# Designing a nanobody against NedR

The target is NedR, a putative transcriptional regulatory protein from an unclassified Arthrobacter.

Target sequence: MDVRQALESGLIGSSMDVMTAEQLALIEEAVKRMEELAASGENFVAADAEFHRRLFEPLNNELLINLMGVFWKVYRKIHVEIGSDNEDLVATAAMHRSIYTAVATGDKLAAAELLNRHFDGIRRRISEAVAV

Starting nanobody (numbered sequentially, like the target): QVQLQESGGGLVQPGGSLRLSCAASGTTSKYYGMGWYRQAPGKERELVASILSPSRTIYAESVEGRFTISRDNVKNTLYLQMNSLKPEDTAMYYCRDLIDDSWGQGTQVTVSS

Predicted structure:
């Protein structure tokens, strides 16, 4: 988690520098999917993975994208073992919407801070789920 | 750090209406994410409505069509308009900032004949 957090919060500003409007629209598409699934109480692990992948595709770095894929395989396995009961889907979707909005408005400091807060929340949920 | 204060709860007859308010103070985020939750005695807290952006709202099925969430960014106030109230809506209602993960202390809504 710490490595992924450092990479995403550290690189989001660079990705925003080269991001196209088409790439930004694809990021919002993932957020909309998360919001739809949250409204029906369904998990959105796949849409979450696409959101984070699409955030960094503008950097055109295959090693980074492959590394993120490894992180998502690990997170998906943890999510299955912990279960969806520990996740507030609407709050998680809201966080992704806020990150997207910071990116869409060019606010690099807010985008990095919101990503950090997002990962802090994930770490807390994992910690709570294993502390039995 | 956001501080939240709910108001507008009370006792109302079935079919009646109430409007809840949640005043936000302290540091306010320009990035949306607030909601109303409720907890009835002996039940788990549940989402009632949330507003994720000016154009993106989510409602629990049990309240859709009857409740409306809105936010006044000038006053930093979140609203919940509750119409056609039912005894099943009886609960403590909580305001939440979904980004800061802050909660208000709650306001009681009681729907009784």
């Amino acid at each position: 988690m710490d490595v992924r957090q450092a990479l995403e919060s550290g690189l989001i500003g660079s990705s925003m520098d080269v991001m196209t409007a088409e790439q930004l629209a694809l990021i919002e598409e993932a957020v909309k999917r998360m919001e739809e699934l949250a409204a029906s109480g369904e998990n959105f692990v796949a849409a979450d993975a696409e959101f984070h992948r699409r955030l960094f595709e503008p950097l055109n770095n295959e090693l980074l994208i492959n590394l993120m894929g490894v992180f998502w395989k690990v997170y998906r396995k943890i999510h299955v073992e912990i279960g969806s009961d520990n996740e507030d889907l609407v709050a998680t979707a809201a966080m992704h919407r806020s990150i997207y909005t910071a990116v869409a408005t060019g606010d690099k400091l807010a985008a990095a801070e919101l990503l950090n807060r997002h990962f802090d929340g994930i770490r807390r949920r994992i910690s709570e789920a294993v502390a039995v | 750090q956001v501080q939240l204060q709910e108001s507008g709860g009370g006792l109302v007859q079935p079919g009646g209406s109430l409007r809840l308010s949640c005043a936000a103070s302290g540091t306010t985020s320009k990035y949306y994410g607030m909601g109303w939750y409720r907890q009835a005695p002996g039940k788990e807290r549940e989402l009632v409505a949330s507003i994720l952006s000016p154009s993106r709202t989510i409602y629990a099925e049990s309240v859709e069509g009857r409740f409306t969430i809105s936010r006044d960014n000038v006053k930093n106030t979140l609203y919940l308009q509750m119409n056609s109230l039912k005894p099943e809506d009886t609960a403590m209602y909580y305001c939440r900032d979904l980004i800061d993960d802050s909660w208000g202390q709650g306001t009681q809504v009681t729907v009784s004949s």

All structures and binding outcomes here are computed predictions, with no experimental measurements behind them.

## 1. Ile99Lys

Which binds more strongly, the starting design or a variant with Ile99Lys in CDR3?

Result: The starting design is predicted to bind far more strongly and remains the working design. Ile99 rests against target Ala94, Met95 and Ser98, whereas the lysine variant cannot be placed reliably. This largely nonpolar patch probably accommodates a charge poorly.

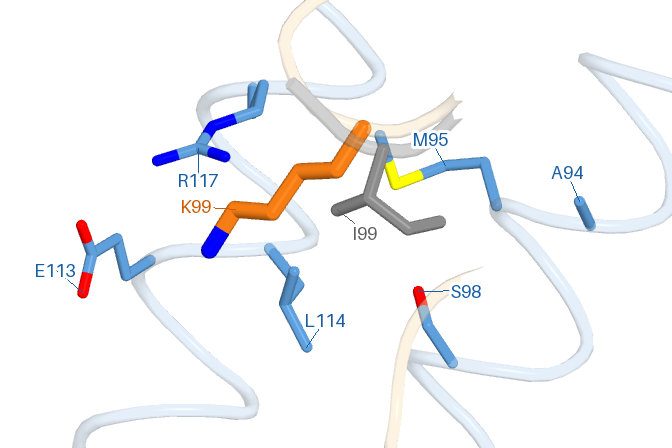
Ile99Lys overlaid on the earlier pose near target Ala94, Met95 and Ser98, with the old side chain gray, the new one orange and target residues blue. Only one of the repeated predictions is pictured each time, with dashes for its possible hydrogen bonds; the text goes by what most predictions agree on, which may be fewer bonds.

## 2. Tyr31Ile and Arg56Asn

Are Tyr31Ile in CDR1 and Arg56Asn in CDR2 likely to make the binder stickier?

Result: No, it is predicted to be less sticky, so both are dropped. Tyr31 covers target Ser98, Thr101, Ala102, Ala110 and Leu114, but isoleucine finds no lasting contact. Asn56 replaces a salt bridge to target Glu35 with a hydrogen bond, and binder Lys30 loses its salt bridge to target Asp107. Any of these changes could contribute.

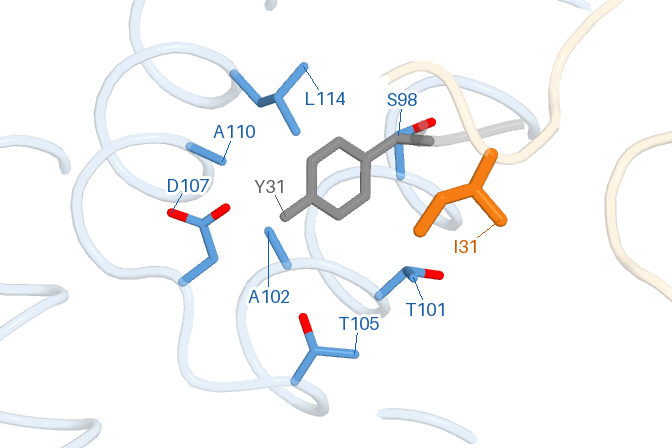
Tyr31Ile beside target Ser98, Thr101, Ala102, Ala110 and Leu114.

## 3. Gly33Met

How does Gly33Met in CDR1 affect binding?

Result: Very unfavourably, according to the prediction, and glycine stays. Gly33 only grazes target Ala94, and with methionine no dependable binding arrangement emerges. There may be too little room for a long side chain.

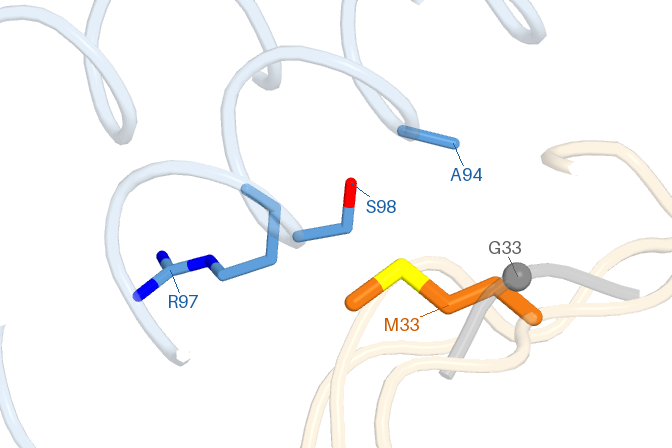
Gly33Met near target Ala94, Arg97 and Ser98.

## 4. Tyr31Asp and Asp100Tyr

Which binds more strongly, the working design or a variant with Tyr31Asp and, in CDR3, Asp100Tyr?

Result: The variant is predicted to be stronger and becomes the working design. Asp100 only brushes target Arg117, while Tyr100 lies against it and forms a backbone hydrogen bond with it. Aromatic rings often pair well with arginine.

Asp31 gives up the tyrosine's contacts, and the binder also loses Lys30's salt bridge to target Asp107 and Leu47's contact with target Val90. The new contacts may outweigh these losses, but neither mutation is tested alone.

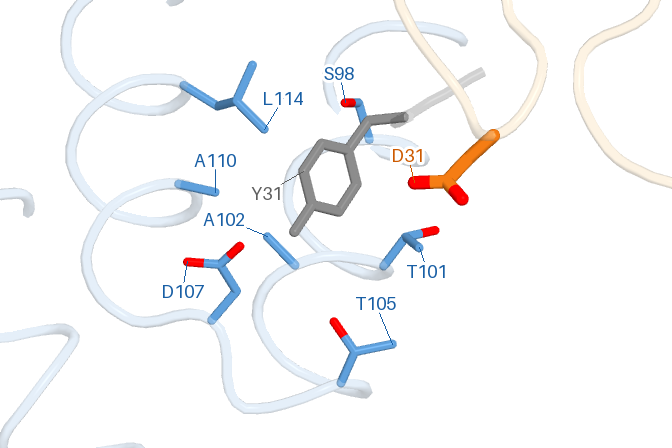
Tyr31Asp beside target Ser98, Thr101, Ala102, Asp107 and Leu114.

## 5. Asp31Tyr and Tyr32Asp

Are Asp31Tyr and Tyr32Asp, both in CDR1, likely to make the binder stickier?

Result: No, weaker binding is expected, and the pair is set aside. Tyr31 regains its patch and hydrogen-bonds to target Ser98 (through the backbone), Thr105 and Asp107. Asp32 skims target Ser98, where Tyr32 has no persistent contact, and binder Arg56 recovers a salt bridge to target Glu35. These gains leave the decline unexplained.

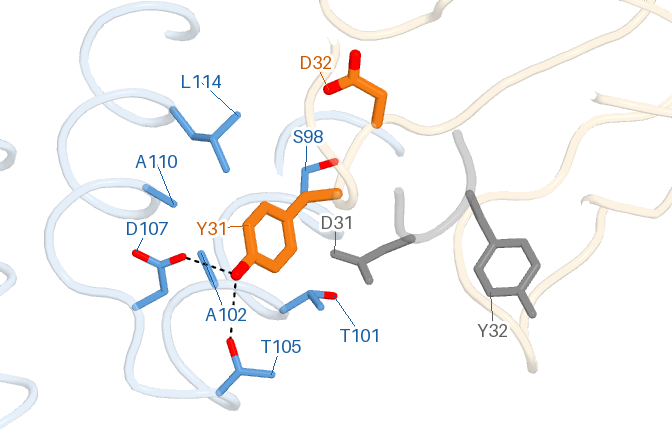
Asp31Tyr and Tyr32Asp near target Ser98, Thr105 and Asp107.

## 6. Arg56Asp

What is the effect of Arg56Asp in CDR2?

Result: Predicted binding suffers greatly, so arginine stays. Arg56 lies against target Glu35, and the aspartate variant has no trustworthy pose. Repulsion between two acidic side chains is a plausible cause.

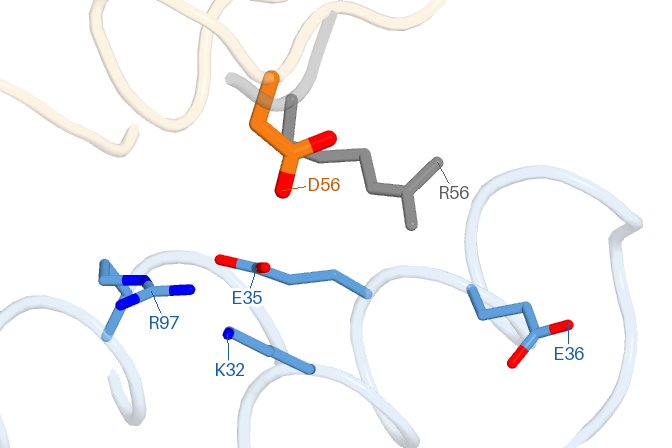
Arg56Asp overlaid on the earlier pose near target Lys32, Glu35, Glu36 and Arg97.

## 7. Gly33Ala

Which binds more strongly, the working design or its Gly33Ala variant?

Result: The working design is predicted to be far stronger and is kept. Alanine, like glycine, hardly reaches target Ala94. Binder Leu47 even regains target Val90, and Arg56 forms a salt bridge to target Glu35. The contacts do not explain the loss, though an added methyl group might strain this version of the loop.

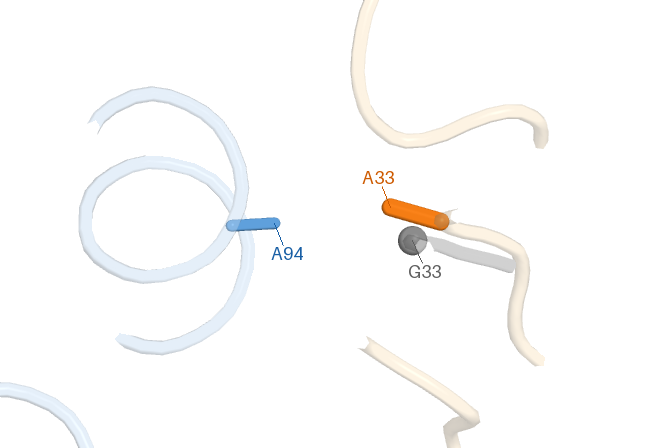
Gly33Ala beside target Ala94.

## 8. Asp31Ala, Ser50Asn, Ser53Asn and Arg56Asn

Is Asp31Ala, together with Ser50Asn, Ser53Asn and Arg56Asn in CDR2, likely to make the binder stickier?

Result: No, it is predicted to be far less sticky, and none is kept. In the working design, Asp31 has no lasting contact, Ser50 brushes target Val90, Ser53 meets target Arg97 and Arg56 meets target Glu35. The variant cannot be positioned with confidence. Larger residues may crowd the two serine sites, but no single mutation can be blamed.

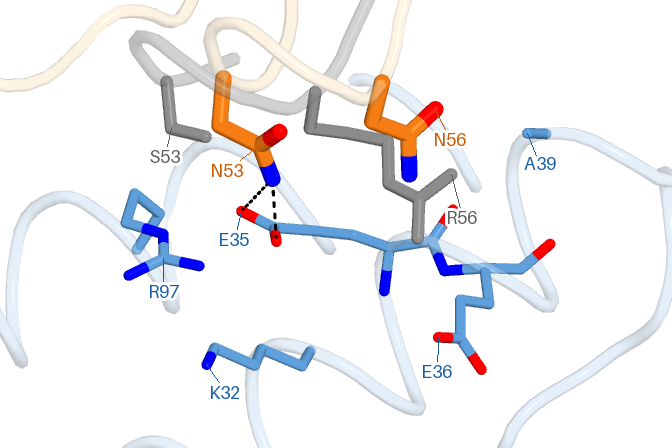
Arg56Asn and Ser53Asn near target Glu35, Ala39 and Arg97.

## 9. Asp31Tyr and Gly33Ala

How do Asp31Tyr and Gly33Ala together affect binding?

Result: Predicted binding suffers, and the working design stands. Tyr31 returns to its patch, with hydrogen bonds to target Ser98 and Asp107, while Ala33 still only grazes target Ala94. Binder Tyr37, Leu47 and Arg56 gain interactions with target Asp88, Val90 and Glu35 respectively, but Ile99 loses target Ala94. The decline is milder than with Gly33Ala alone, suggesting that tyrosine partly compensates.

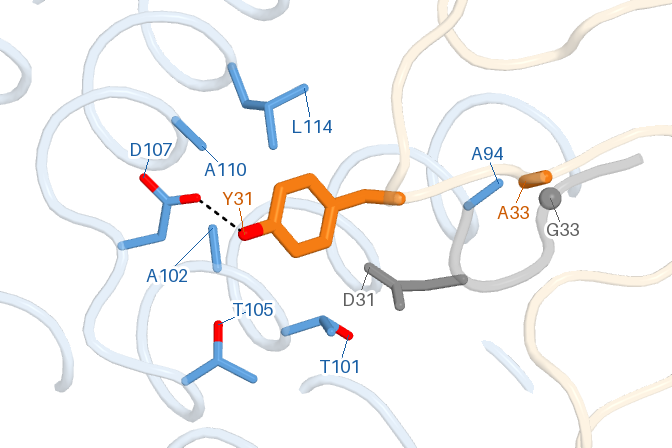
Asp31Tyr and Gly33Ala near target Ala94, Thr101, Asp107 and Leu114.

## 10. Asp31Tyr and Arg56Val

Which binds more strongly, the working design or a variant with Asp31Tyr and Arg56Val?

Result: Neither; they are predicted to be about equivalent, so the working design stays. Tyr31 contacts target Ser98, Ala102, Ala110 and Leu114 and hydrogen-bonds to Asp107. Val56 rests against target Glu35 as arginine does, and binder Leu52 picks up target Ala93. A positive charge at 56 therefore seems dispensable in this setting.

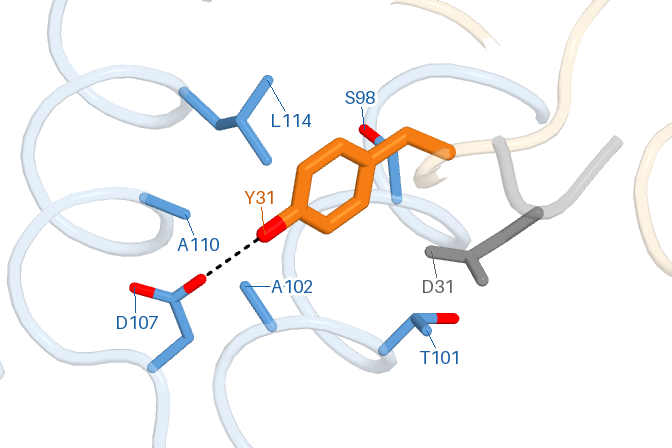
Asp31Tyr beside target Ser98, Ala102, Asp107, Ala110 and Leu114.

## 11. Leu52Ile and Arg96Lys

Are Leu52Ile in CDR2 and Arg96Lys in CDR3 likely to make the binder stickier?

Result: No, it is expected to be less sticky, and both are discarded. Ile52 keeps target Glu35 but trades Ala94 for Val90, and Lys96 preserves the salt bridge to target Asp88. Binder Tyr32 gains contacts with target Arg97 and Thr101, and Tyr37 bonds to target Asp88. However, binder Ile99 and Tyr100 both lose backbone hydrogen bonds to target Arg117, which may be the greater cost.

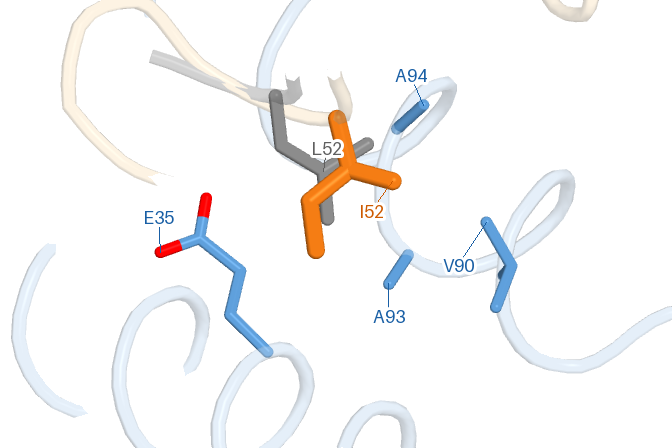
Leu52Ile among target Glu35, Val90, Ala93 and Ala94.

## 12. Gly33Pro and Thr57Ile

What is the effect of Gly33Pro with Thr57Ile in CDR2?

Result: Predicted binding suffers badly, so neither is retained. Pro33 makes fuller contact with target Ala94 than glycine does, while neither residue at 57 holds onto the target. Binder Leu52 gains target Val90, but Ser53 loses target Arg97. Proline's rigid backbone may distort the loop, though its effect is not isolated.

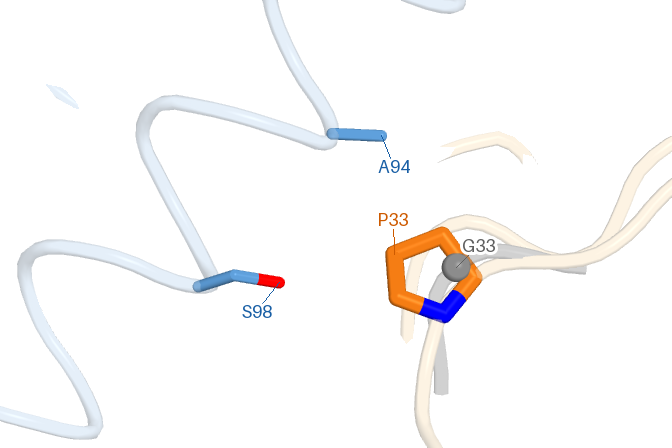
Gly33Pro beside target Ala94 and Ser98.

## 13. Ile58Tyr

Which binds more strongly, the working design or a variant with Ile58Tyr in CDR2?

Result: The working design is predicted to be much stronger and is retained. Ile58 nestles against target Ala39 and Val90, whereas the tyrosine variant yields no reliable complex. This small hydrophobic site probably suits a compact aliphatic side chain better than a large ring.

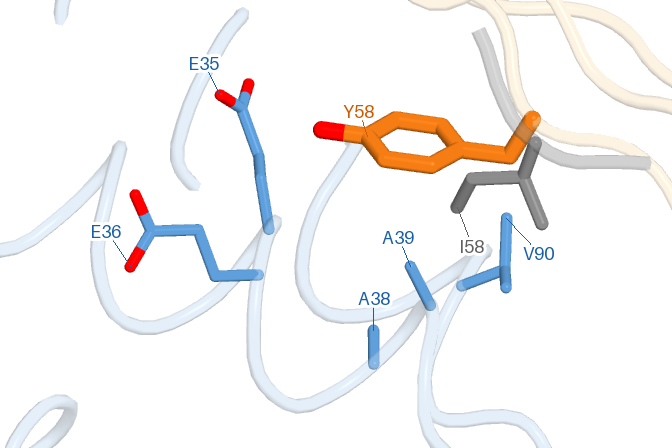
Ile58Tyr near target Glu35, Ala39 and Val90.

## 14. Gly33Val and Tyr100Phe

Are Gly33Val and Tyr100Phe likely to make the binder stickier?

Result: No, far weaker binding is predicted, and both are dropped. The variant has no convincing pose to compare with Gly33's light touch on target Ala94 or Tyr100's hold on target Arg117. Phenylalanine keeps the ring and could still make a backbone bond, so valine is the likelier cause, given the earlier results at 33.

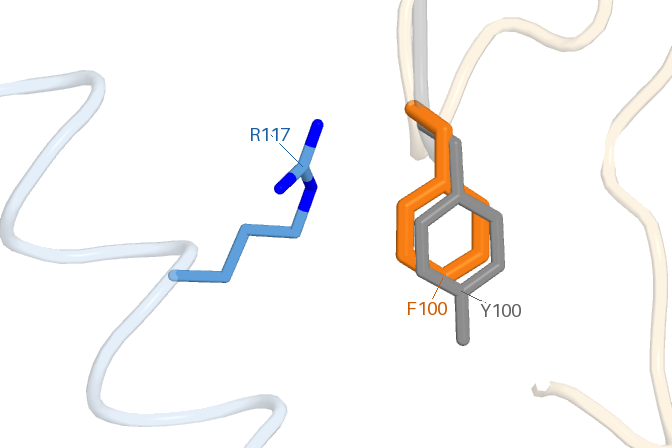
Tyr100Phe overlaid on the earlier pose beside target Arg117.

## 15. Asp31Tyr, Tyr32Asp, Gly33Ala and Arg56Val

How does combining Asp31Tyr, Tyr32Asp, Gly33Ala and Arg56Val affect binding?

Result: Predicted binding improves, and all four enter the working design. Tyr31 spreads over target Thr101, Ala102, Asp107, Ala110 and Leu114 and hydrogen-bonds to Ser98, Thr105 and Asp107. Position 32 still has no lasting contact, Ala33 skims target Ala94, and Val56 keeps target Glu35. Binder Tyr37 gains a hydrogen bond to target Asp88, while Leu47 and Leu52 gain target Val90 and Ala93.

Each mutation has appeared in a variant that brought no improvement, so their value seems to depend on one another.

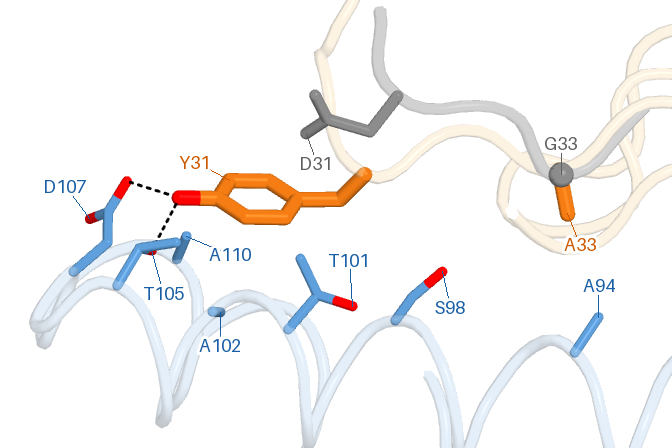
Asp31Tyr and Gly33Ala near target Ala94, Ser98, Thr105 and Asp107, with the old binder overlaid on the new pose.

## 16. Tyr31Asn and Ile99Leu

Which binds more strongly, the working design or a variant with Tyr31Asn and Ile99Leu?

Result: The working design is predicted to be far stronger and stays. Asn31 keeps none of tyrosine's contacts, and binder Leu52 loses target Ala93. Leu99 still meets target Ala94, Met95 and Ser98. This points toward the missing ring, although leucine's different shape could also matter.

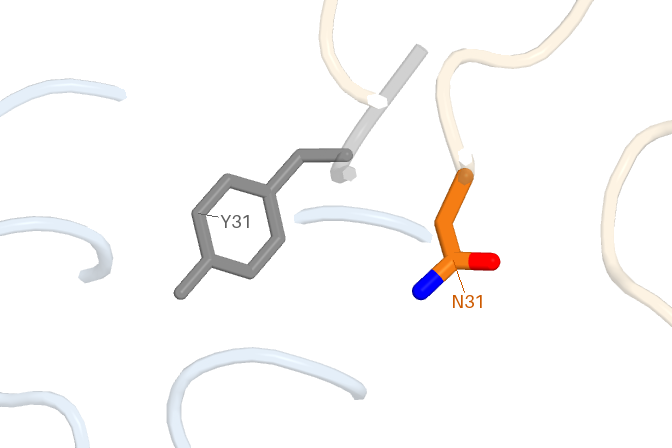
Tyr31Asn with the old binder overlaid on the new pose, and no target residue close enough to be drawn.

## 17. Thr28Ile

Is Thr28Ile in CDR1 likely to make the binder stickier?

Result: Yes, it is predicted to be stickier, and Ile28 joins the working design. Neither residue at 28 keeps contact with the target. Binder Lys30 gains target Thr101 and Leu98 gains target Val90, while Tyr31 loses its bond to target Thr105 and Leu52 loses target Ala93. The benefit is presumably indirect, perhaps through the shape of CDR1.

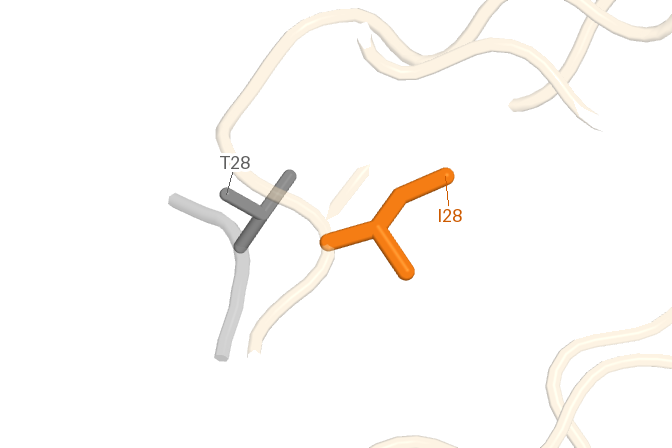
Thr28Ile, with no target residue close enough to be drawn.

## 18. Leu98Phe and Tyr100Gly

What is the effect of Leu98Phe and Tyr100Gly in CDR3?

Result: Predicted binding suffers greatly, and neither is kept. Phe98 retains target Ala91 and Ala94 but loses Val90, and Gly100 lets go of target Arg117. Binder Ala33 makes fuller contact with target Ala94, but Lys30, Val56 and Ile58 lose target Thr101, Glu35 and Ala39 respectively. Either a bulkier residue at 98 or the missing ring at 100 could unsettle the interface.

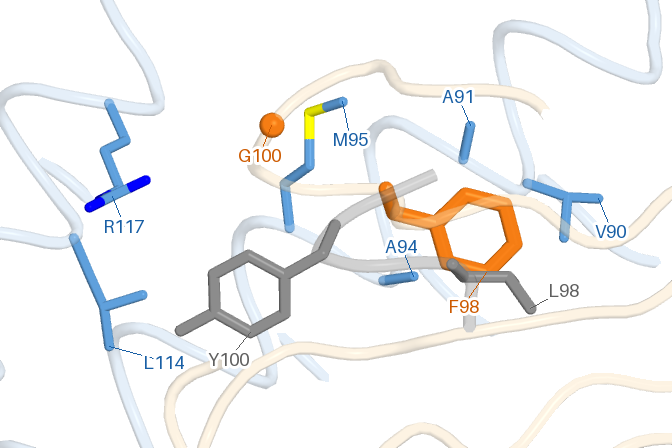
Leu98Phe and Tyr100Gly near target Val90, Ala91, Ala94 and Arg117.

## The final design

The best design is variant 17, which carries Thr28Ile, Tyr32Asp, Gly33Ala, Arg56Val and Asp100Tyr. It is predicted to bind far better than the starting design, with a confidently modelled interface.

Final sequence: QVQLQESGGGLVQPGGSLRLSCAASGTISKYDAMGWYRQAPGKERELVASILSPSVTIYAESVEGRFTISRDNVKNTLYLQMNSLKPEDTAMYYCRDLIYDSWGQGTQVTVSS

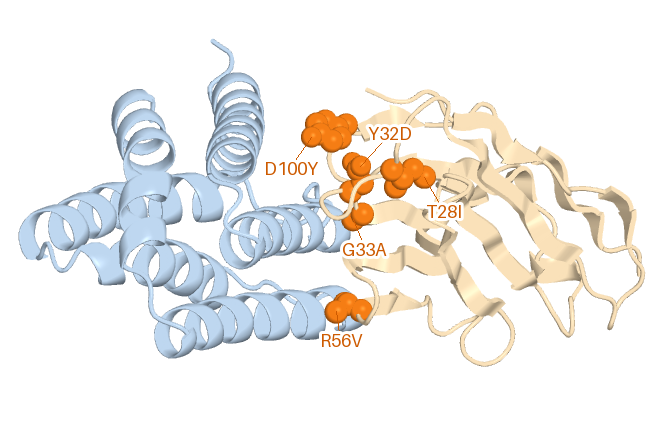
The whole final complex, with the target pale blue, the binder pale orange and side chains that differ from the start as orange spheres.

## What NedR wants from a binder

The predictions favor aliphatic side chains against the target's helical surface. Binder Leu47, Leu52, Ile58, Leu98 and Ile99 together cover target Ala39, Val90, Ala91, Ala94 and Met95. Lysine at 99 and tyrosine at 58 are each strongly disfavored.

Two binder tyrosines extend this core. Tyr31 covers the patch around target Ala102, Ala110 and Leu114 and hydrogen-bonds to Ser98 and Asp107, although its benefit depends on the surrounding sequence. Tyr100 lies against target Arg117, which also bonds with the backbone at binder positions 99 and 100. The final design further keeps Arg96 and Tyr37 as polar partners for target Asp88, and Ser53 against target Arg97.

At binder position 56, opposite target Glu35, the predictions accept arginine or valine and disfavor aspartate. Position 33 is best kept small: glycine, or alanine when accompanied by Tyr31, Asp32 and Val56. Isoleucine is favored at 28 despite making no lasting contact, so residues beside the interface deserve attention too.